# An antibody Fv against a CENP-V/GFA domain

A tryptophan, grouped with leucine, isoleucine and tyrosine side chains, marks our site on a CENP-V/GFA domain-containing protein from sordariomyceta. Every structure and outcome here is computed, and none is measured.

Target: MSQTVRHGSCLCESIQFTVKGEPEKVLLCYCRDCSKNAGGPYQISAKFHATTVKIAKGEDLLRQFTIAKTNSGFEKHKIFCKACGCTLWTIPMSHAGEKYIVRTSLLDGGSVMRVL

Starting Fv: VH: QVQLQQSDAELVKPGASVKISCKASGYTSTDYLIHWAKQKPEQGLEWIGYIDLDDGDTKYNEKFKGKATLTADKSSSTAYMQLNSLTSEDSAVYFCKRYSPAHWGQGTTLTVSS VL: DIQMTQSPASLSVSVGETVTITCRASENGLWPLAWYQQKQGKSPQLLVYAASHLADGVPSRFSGSGSGTQYSLKINSLQSEDFGSYYCQHEFFLRLTFGGGTRLEIK

Modelled complex:
Amino acid sequence: MSQTVRHGSCLCESIQFTVKGEPEKVLLCYCRDCSKNAGGPYQISAKFHATTVKIAKGEDLLRQFTIAKTNSGFEKHKIFCKACGCTLWTIPMSHAGEKYIVRTSLLDGGSVMRVL
Amino acid sequence: QVQLQQSDAELVKPGASVKISCKASGYTSTDYLIHWAKQKPEQGLEWIGYIDLDDGDTKYNEKFKGKATLTADKSSSTAYMQLNSLTSEDSAVYFCKRYSPAHWGQGTTLTVSS
Amino acid sequence: DIQMTQSPASLSVSVGETVTITCRASENGLWPLAWYQQKQGKSPQLLVYAASHLADGVPSRFSGSGSGTQYSLKINSLQSEDFGSYYCQHEFFLRLTFGGGTRLEIK
């Protein structure tokens, strides 16, 4: 039925997006790629199905960087804002591109999402 | 099992409008996106846009803005595509499809003839 | 806008042969790439999604590969039921782009 809608944006707020419903999982990752991407020792992300993540504004500012060498053997795609460099989510091909791993810090209320 | 049932073939005159339907049944728990595509005889597929049956959200291929209008009736799980100001260039088979897993309707043939 | 160039446009081959169809994006590839089979008068059916994942029920003689701007569909030991048209499909945040198609005909 009706689901919670959360709003999110990149650092410069030119890209605005929504996520619908609860994430499948909230993850905390210490791997080197996540550490580099976060600029800290770990990254907290929430896993959503692709159709629940909608671009509301700034779609033309989205850019992709592909990480071809991963431990899973599948590519993953880092999605970021070309204007401010802010990473919004990663799309791992280990899930056939159907899961978006969204950085929780970009979501309104995302700082209180818990790793379960 | 997912089923997409489209409305019957249409024969219309230039300048008219037509509304094609796509009823989803059998399975709706994971994905409410319905895409639409056009295929002229012996030609490829061309994406028109999508509609989310859950909340009515739409996105269009720029080429079809003004030509196609996507609407939905959530209670009947039915997507609609209206095509306006028809010309012979609009004669084609029109498909609806689910986003994931990808499943296609049977197609609706539109013939625009004077 | 990203354009998909699919080749060959048509191919005449015999049962038992191996076929490779390619799909090239005009810029770095966008996600995800799918392959469809369409028999004449029928709707398309999914063969491969996410470049290399076989859809349920698709015979193992089909395989997809590629990344970036170059993708391929390979059909090993072609069967009589494999004749028809093949399309690649590309996606950018729920926007779809289709390749021009490849008609596979019996020799």

Numbering runs sequentially along each chain, and binder residues are called heavy or light. Initially, light Phe93 rests against that tryptophan, target Trp89, while heavy CDR-H2 aspartates pair with target Lys20 and Lys54.

## Candidate 1

Should we worry about heavy Tyr99 to Phe, light Gly29 to Arg and light Leu30 to Val? No, predicted binding improves, and this becomes the current lead.

Heavy Tyr99 touches only target Thr51, whereas Phe also reaches His49, Ala50 and Glu98, perhaps settling better without the hydroxyl. Light Arg29 loses a backbone hydrogen bond to target Gln64 and approaches the like-charged Arg63, while light Val30 still grazes Gln64. Individual credit is uncertain.

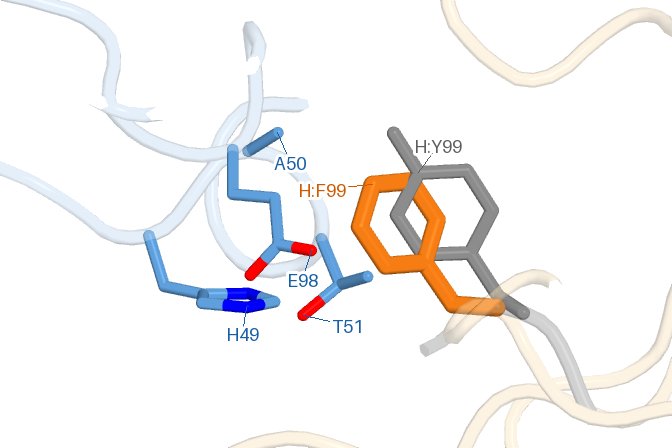
Heavy Tyr99 to Phe, old side chain gray and new orange, with target His49, Ala50, Thr51 and Glu98 in blue. Here and below, any dashes link polar atoms that lie close in one sampled model; the description keeps to bonds found in a majority of the models.

## Candidate 2

Is the effect of light Val30 to Ala with light His53 to Met positive, negative or null? About null, as predicted, so the lead stands.

Light Met53 gives up histidine's contact with target Phe74, and light Ala30 leaves Gln64. New packing, of light Arg29 on target Gln64 and light Phe93 on Ile91, may compensate.

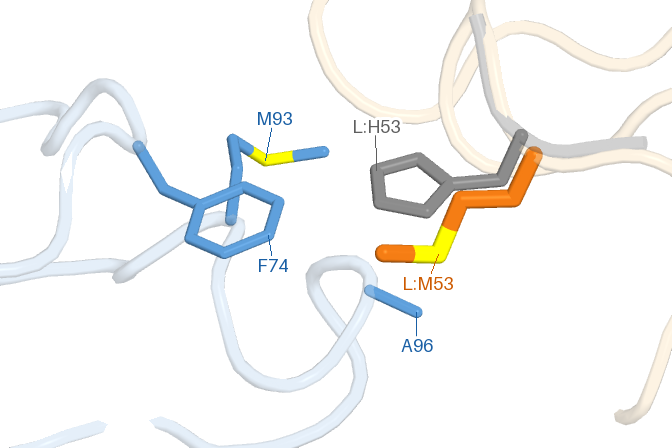
Light His53 to Met, with target Phe74, Met93 and Ala96.

## Candidate 3

What is your best estimate for heavy Asp55 to Gln with heavy Phe99 to Ser? Binding weakens, by this prediction.

Neutral heavy Gln55 touches target Lys20 but cannot keep the salt bridge. Little heavy Ser99 only brushes target Thr51, where the ring covered a whole patch. Either loss could matter.

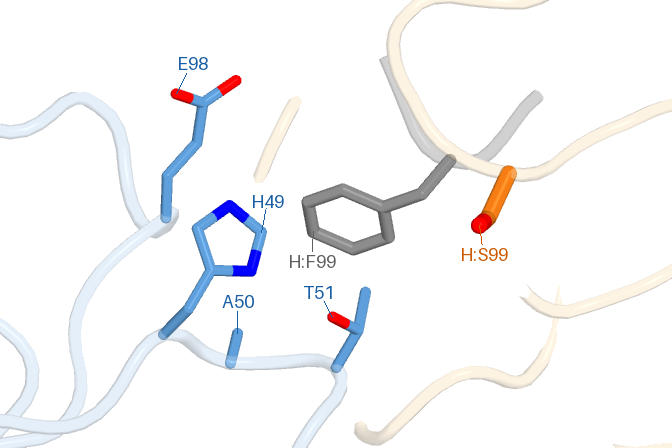
Heavy Phe99 to Ser, with target His49, Ala50, Thr51 and Glu98.

## Candidate 4

True or false: heavy Asp55 to Glu with light Leu94 to Trp outperforms the lead? False, it is predicted to fall far behind.

In the lead, heavy Asp55 pairs with target Lys20, and light Leu94 lies against Thr51 and Lys54. Both replacements are larger, but with no reliable modelled pose, crowding is only a guess.

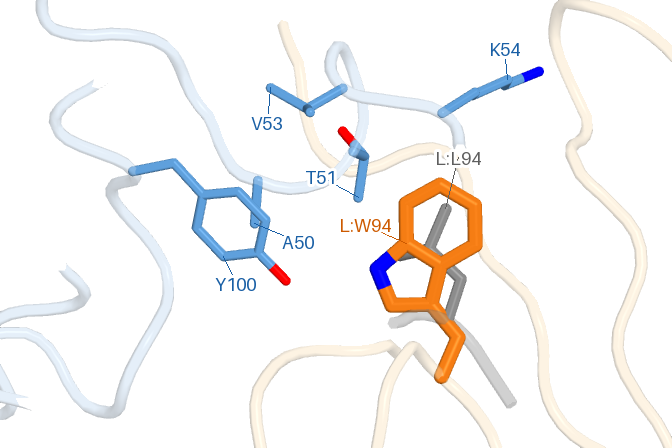
Light Leu94 to Trp, with target Ala50, Thr51 and Lys54.

## Candidate 5

Would heavy Asp52 to Ser and heavy Asp55 to Glu strengthen the grip? No, the predicted grip is far weaker, and the placement is again uncertain.

Serine removes the charge that paired with target Lys20 and Lys54. Glutamate keeps its charge but lengthens the reach, which may not suit Lys20.

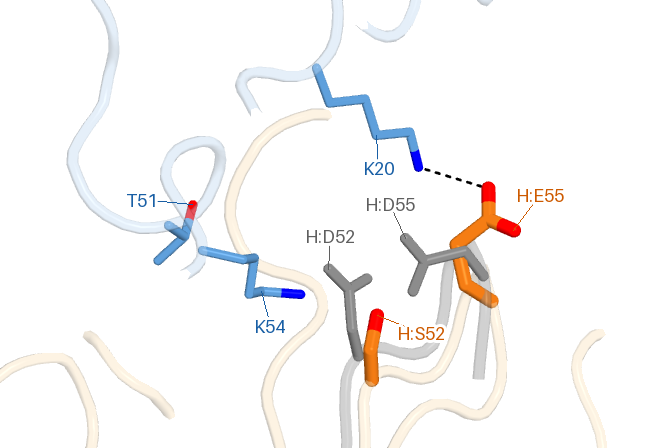
Heavy Asp52 to Ser and Asp55 to Glu, with target Lys20 and Lys54.

## Candidate 6

Could light Phe93 to Asn and light Leu94 to Tyr give a tighter hold? No, the modelled hold is much looser.

In CDR-L3, light Asn93 abandons target Leu62, Ile79, Trp89 and Tyr100, and hydrogen-bonds to Glu59. Light Tyr94 retains leucine's contacts and adds hydrogen bonds to the target backbone at Ala50 and Val53. Extra hydrogen bonds guarantee nothing.

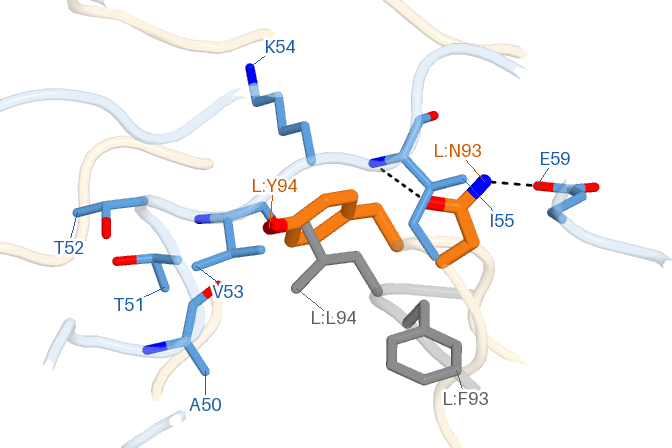
Light Phe93 to Asn and Leu94 to Tyr, with target Ala50, Val53, Lys54 and Glu59.

## Candidate 7

Might heavy Leu33 to Ser with light Ala50 to Tyr wreck binding? Yes, it is predicted to worsen sharply.

No dependable pose emerges. Serine may offer target Thr51 too little surface, or tyrosine may not fit where light Ala50 meets target Ala96.

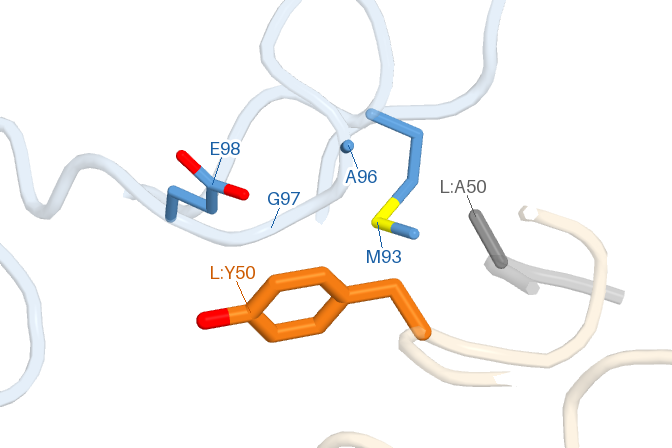
Light Ala50 to Tyr, with target Met93, Ala96 and Gly97.

## Candidate 8

Which way do heavy Tyr50 to Asp, heavy Asp55 to Leu and light Phe93 to Leu move affinity? Steeply downward, in the prediction.

These alter a ring against target Lys54, the salt bridge to Lys20 and the packing around Trp89. Without a trustworthy pose, the damage cannot be traced.

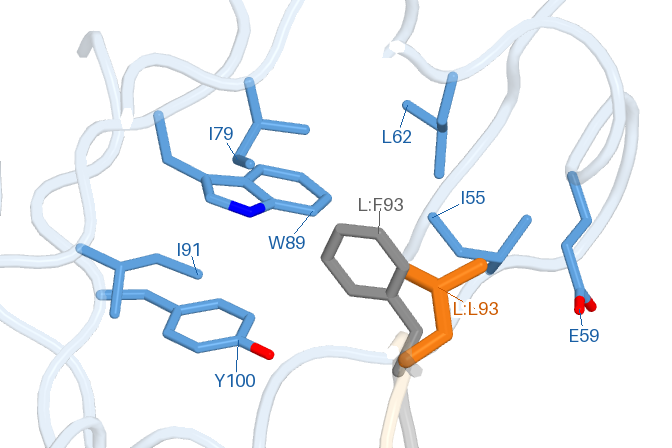
Light Phe93 to Leu, with target Leu62, Ile79, Trp89 and Tyr100.

## Candidate 9

Would you expect heavy Asp54 to Trp and light His53 to Ser to strengthen, weaken or preserve binding? They roughly preserve it, by this prediction, and the lead stays.

Heavy Trp54 trades the salt bridge with target Lys20 for contact with Met1, and light Ser53 leaves target Phe74. Neither original contact looks essential.

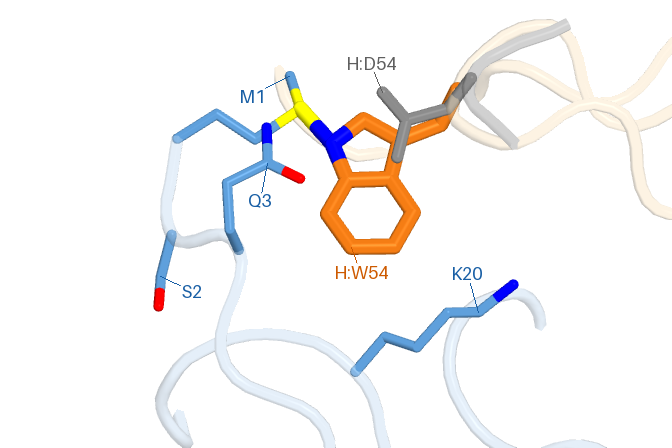
Heavy Asp54 to Trp, with target Met1 and Lys20.

## Candidate 10

True or false: heavy Phe99 to Asn, light Tyr49 to Trp and light Phe92 to Trp together beat the lead? False, predicted binding is far worse.

Heavy Asn99, like serine earlier, scarcely reaches target Thr51, suggesting that small polar residues cannot replace the ring. Light Trp49 shifts from target Ala96 to Glu98, and light Trp92 merely skims Glu59, where phenylalanine packed.

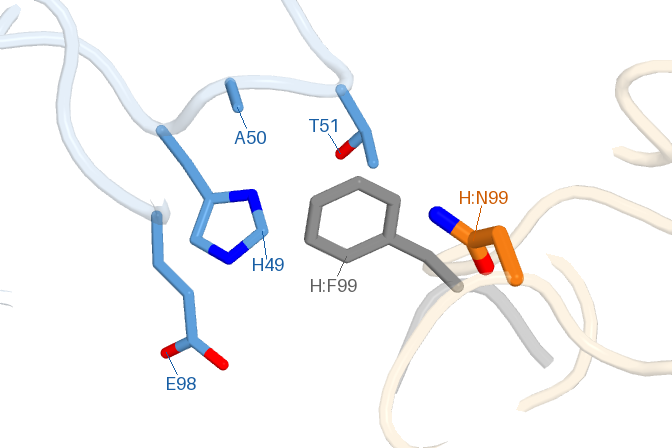
Heavy Phe99 to Asn, with target His49, Ala50, Thr51 and Glu98.

## Candidate 11

Would light Phe93 to Asn with light Leu94 to Phe strengthen the grip? Yes, the predicted grip is stronger, and this becomes the current lead.

Light Asn93 again exchanges hydrophobic packing for a hydrogen bond to target Glu59, this time staying against Leu62. Light Phe94 adds target Ala50 to leucine's Thr51 and Lys54. Only a hydroxyl separates this from candidate 6, so tyrosine looks like the problem there, perhaps because its backbone bonds impose an awkward fit.

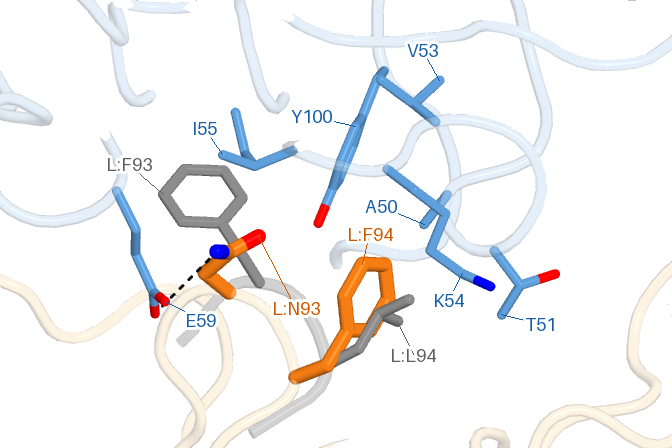
Light Phe93 to Asn and Leu94 to Phe, with target Ala50, Thr51, Lys54 and Glu59.

## Candidate 12

Could heavy Leu33 to Ile, light Arg29 to Lys and light Arg95 to Lys tighten the hold? No, the computed hold loosens.

Heavy Ile33 still meets target Thr51, and light Lys95 still pairs with Glu59. Light Lys29, however, loses arginine's hydrogen bond to the target Leu62 backbone while remaining near positive Arg63, possibly keeping the cost without the benefit.

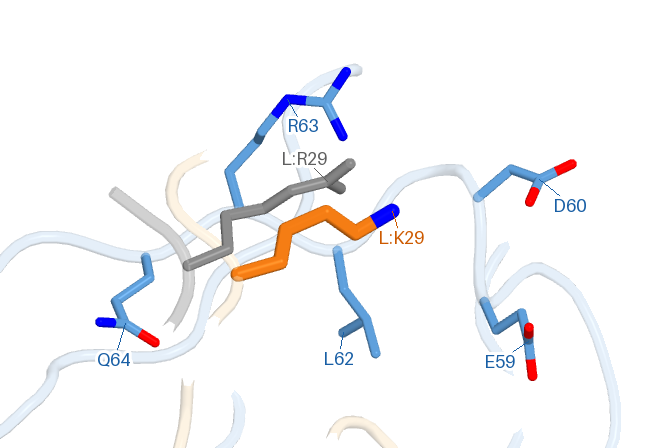
Light Arg29 to Lys, with target Leu62, Arg63 and Gln64.

## Candidate 13

Is there cause for worry in heavy Asp55 to Thr, light Arg29 to Trp and light His53 to Gly? Yes, predicted binding deteriorates badly.

The replaced residues met target Lys20, Leu62 and Phe74, respectively. No credible pose remains to explain the result, though heavy Asp55 is once more among the changes.

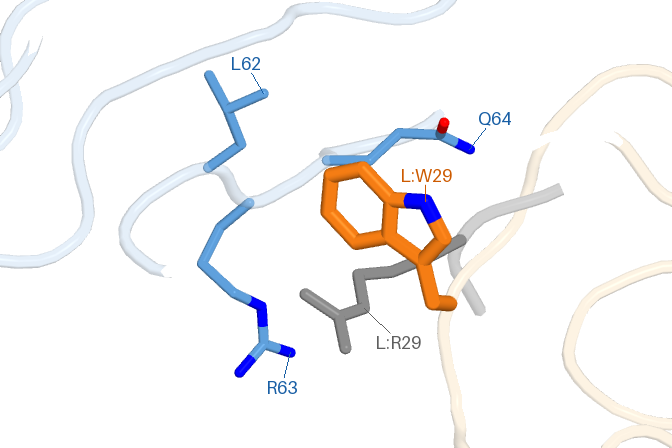
Light Arg29 to Trp, with target Leu62, Arg63 and Gln64.

## Candidate 14

Is the effect of heavy Asp54 to Asn with light Pro32 to Val positive, negative or null? Positive, as computed, making this the current lead.

Heavy Asn54 gives up the target Lys20 salt bridge and grazes Gln3. Light Val32, like proline, only brushes target Ala96, and now Gly97 too. These contacts explain little, though a new hydrogen bond from light Ser67 to target Glu75 may help.

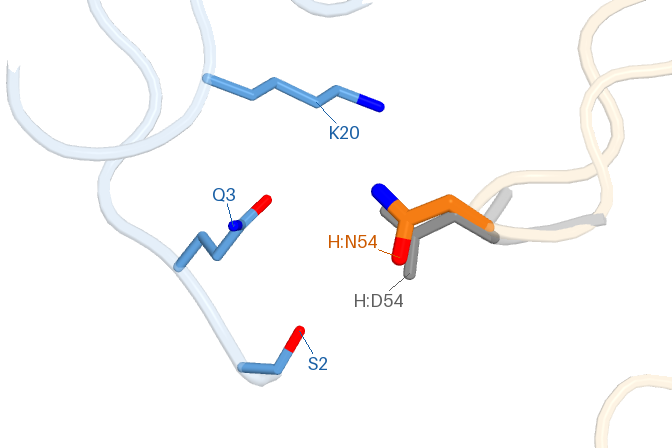
Heavy Asp54 to Asn, with target Gln3 and Lys20.

## Candidate 15

How would you call heavy Asp52 to Thr with light His53 to Trp? Binding weakens greatly, by this prediction.

Light Trp53 preserves histidine's contacts with target Phe74 and the Met93 backbone. Heavy Thr52 loses the salt bridge to target Lys54, making it the likelier cause, although the light Ser67 bond also disappears.

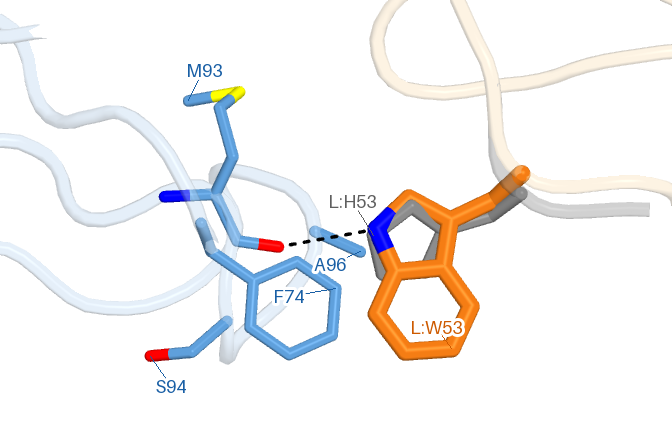
Light His53 to Trp, with target Phe74 and Met93.

## Candidate 16

True or false: heavy Phe99 to His, light Asn28 to Tyr and light Asn93 to His surpass the lead? False, they are predicted to trail far behind.

Heavy His99 lets go of target Ala50, Thr51 and Glu98, so a more polar ring may not suffice. Light His93 swaps its hydrogen bond from target Glu59 to the Ile55 backbone. Light Tyr28 gains one to target Thr66, without rescuing the design.

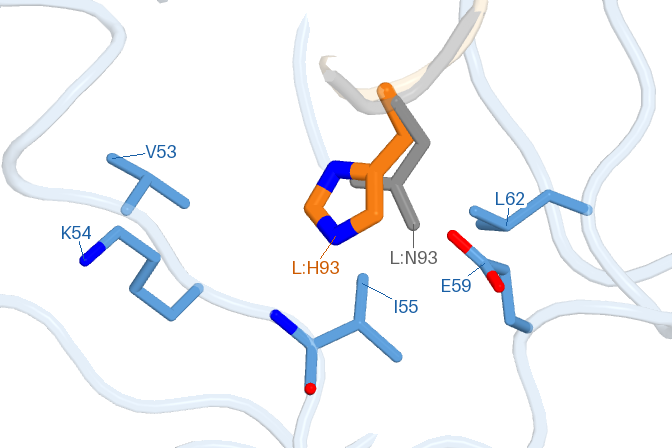
Light Asn93 to His, with target Lys54, Ile55 and Glu59.

## Candidate 17

Would heavy Leu33 to Phe, heavy Phe99 to Leu and light Val30 to Ala strengthen the grip? No, the modelled grip is much weaker.

Heavy Phe33 adds target Lys54 to its Thr51 contact, and light Ala30 keeps the backbone bond to Gln64. Heavy Leu99 makes no lasting contact, suggesting that this position needs a flat ring as well as hydrophobicity.

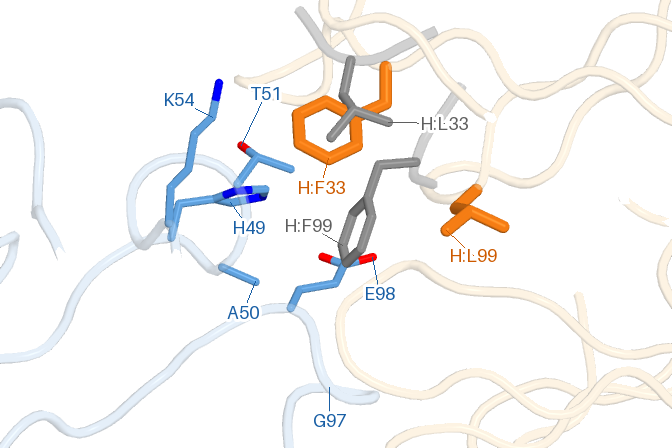
Heavy Phe99 to Leu and Leu33 to Phe, with target Ala50, Thr51, Lys54 and Glu98.

## What does this target want?

Candidate 14 is the best design, with a confidently modelled interface and far better predicted binding than the start. It carries the substitutions of candidates 1, 11 and 14.

Final Fv: VH: QVQLQQSDAELVKPGASVKISCKASGYTSTDYLIHWAKQKPEQGLEWIGYIDLNDGDTKYNEKFKGKATLTADKSSSTAYMQLNSLTSEDSAVYFCKRFSPAHWGQGTTLTVSS VL: DIQMTQSPASLSVSVGETVTITCRASENRVWVLAWYQQKQGKSPQLLVYAASHLADGVPSRFSGSGSGTQYSLKINSLQSEDFGSYYCQHEFNFRLTFGGGTRLEIK

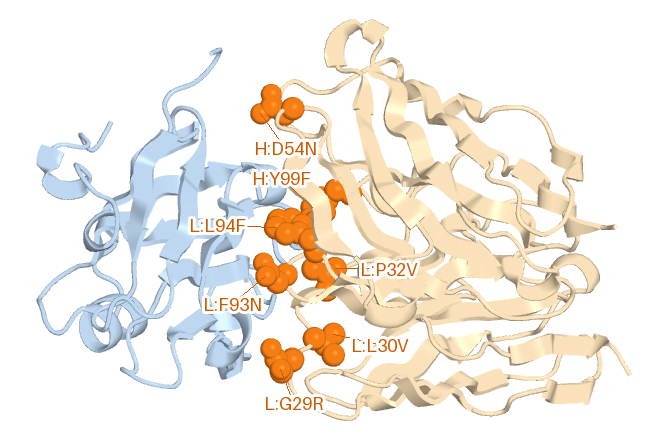
The final complex, target pale blue and binder pale orange, with side chains that differ from the start as orange spheres.

The predictions favor phenylalanines at heavy 99 and light 94 against target Ala50 and Thr51, with heavy Leu33 alongside. They favor aspartates at heavy 52 and 55 facing target Lys54 and Lys20, while heavy 54 needs no charge. Target Glu59 pairs with heavy Lys59 and light Arg95 and accepts a hydrogen bond from light Asn93. Light Trp31 ends up covering the hydrophobic target Leu62, Ile79, Ile91 and Tyr100.

Most evidence comes from combined substitutions, but the predictions argue against small, polar or aliphatic residues at heavy 99, against replacing heavy Asp52 or Asp55 and, most directly, against tyrosine at light 94 beside light Asn93.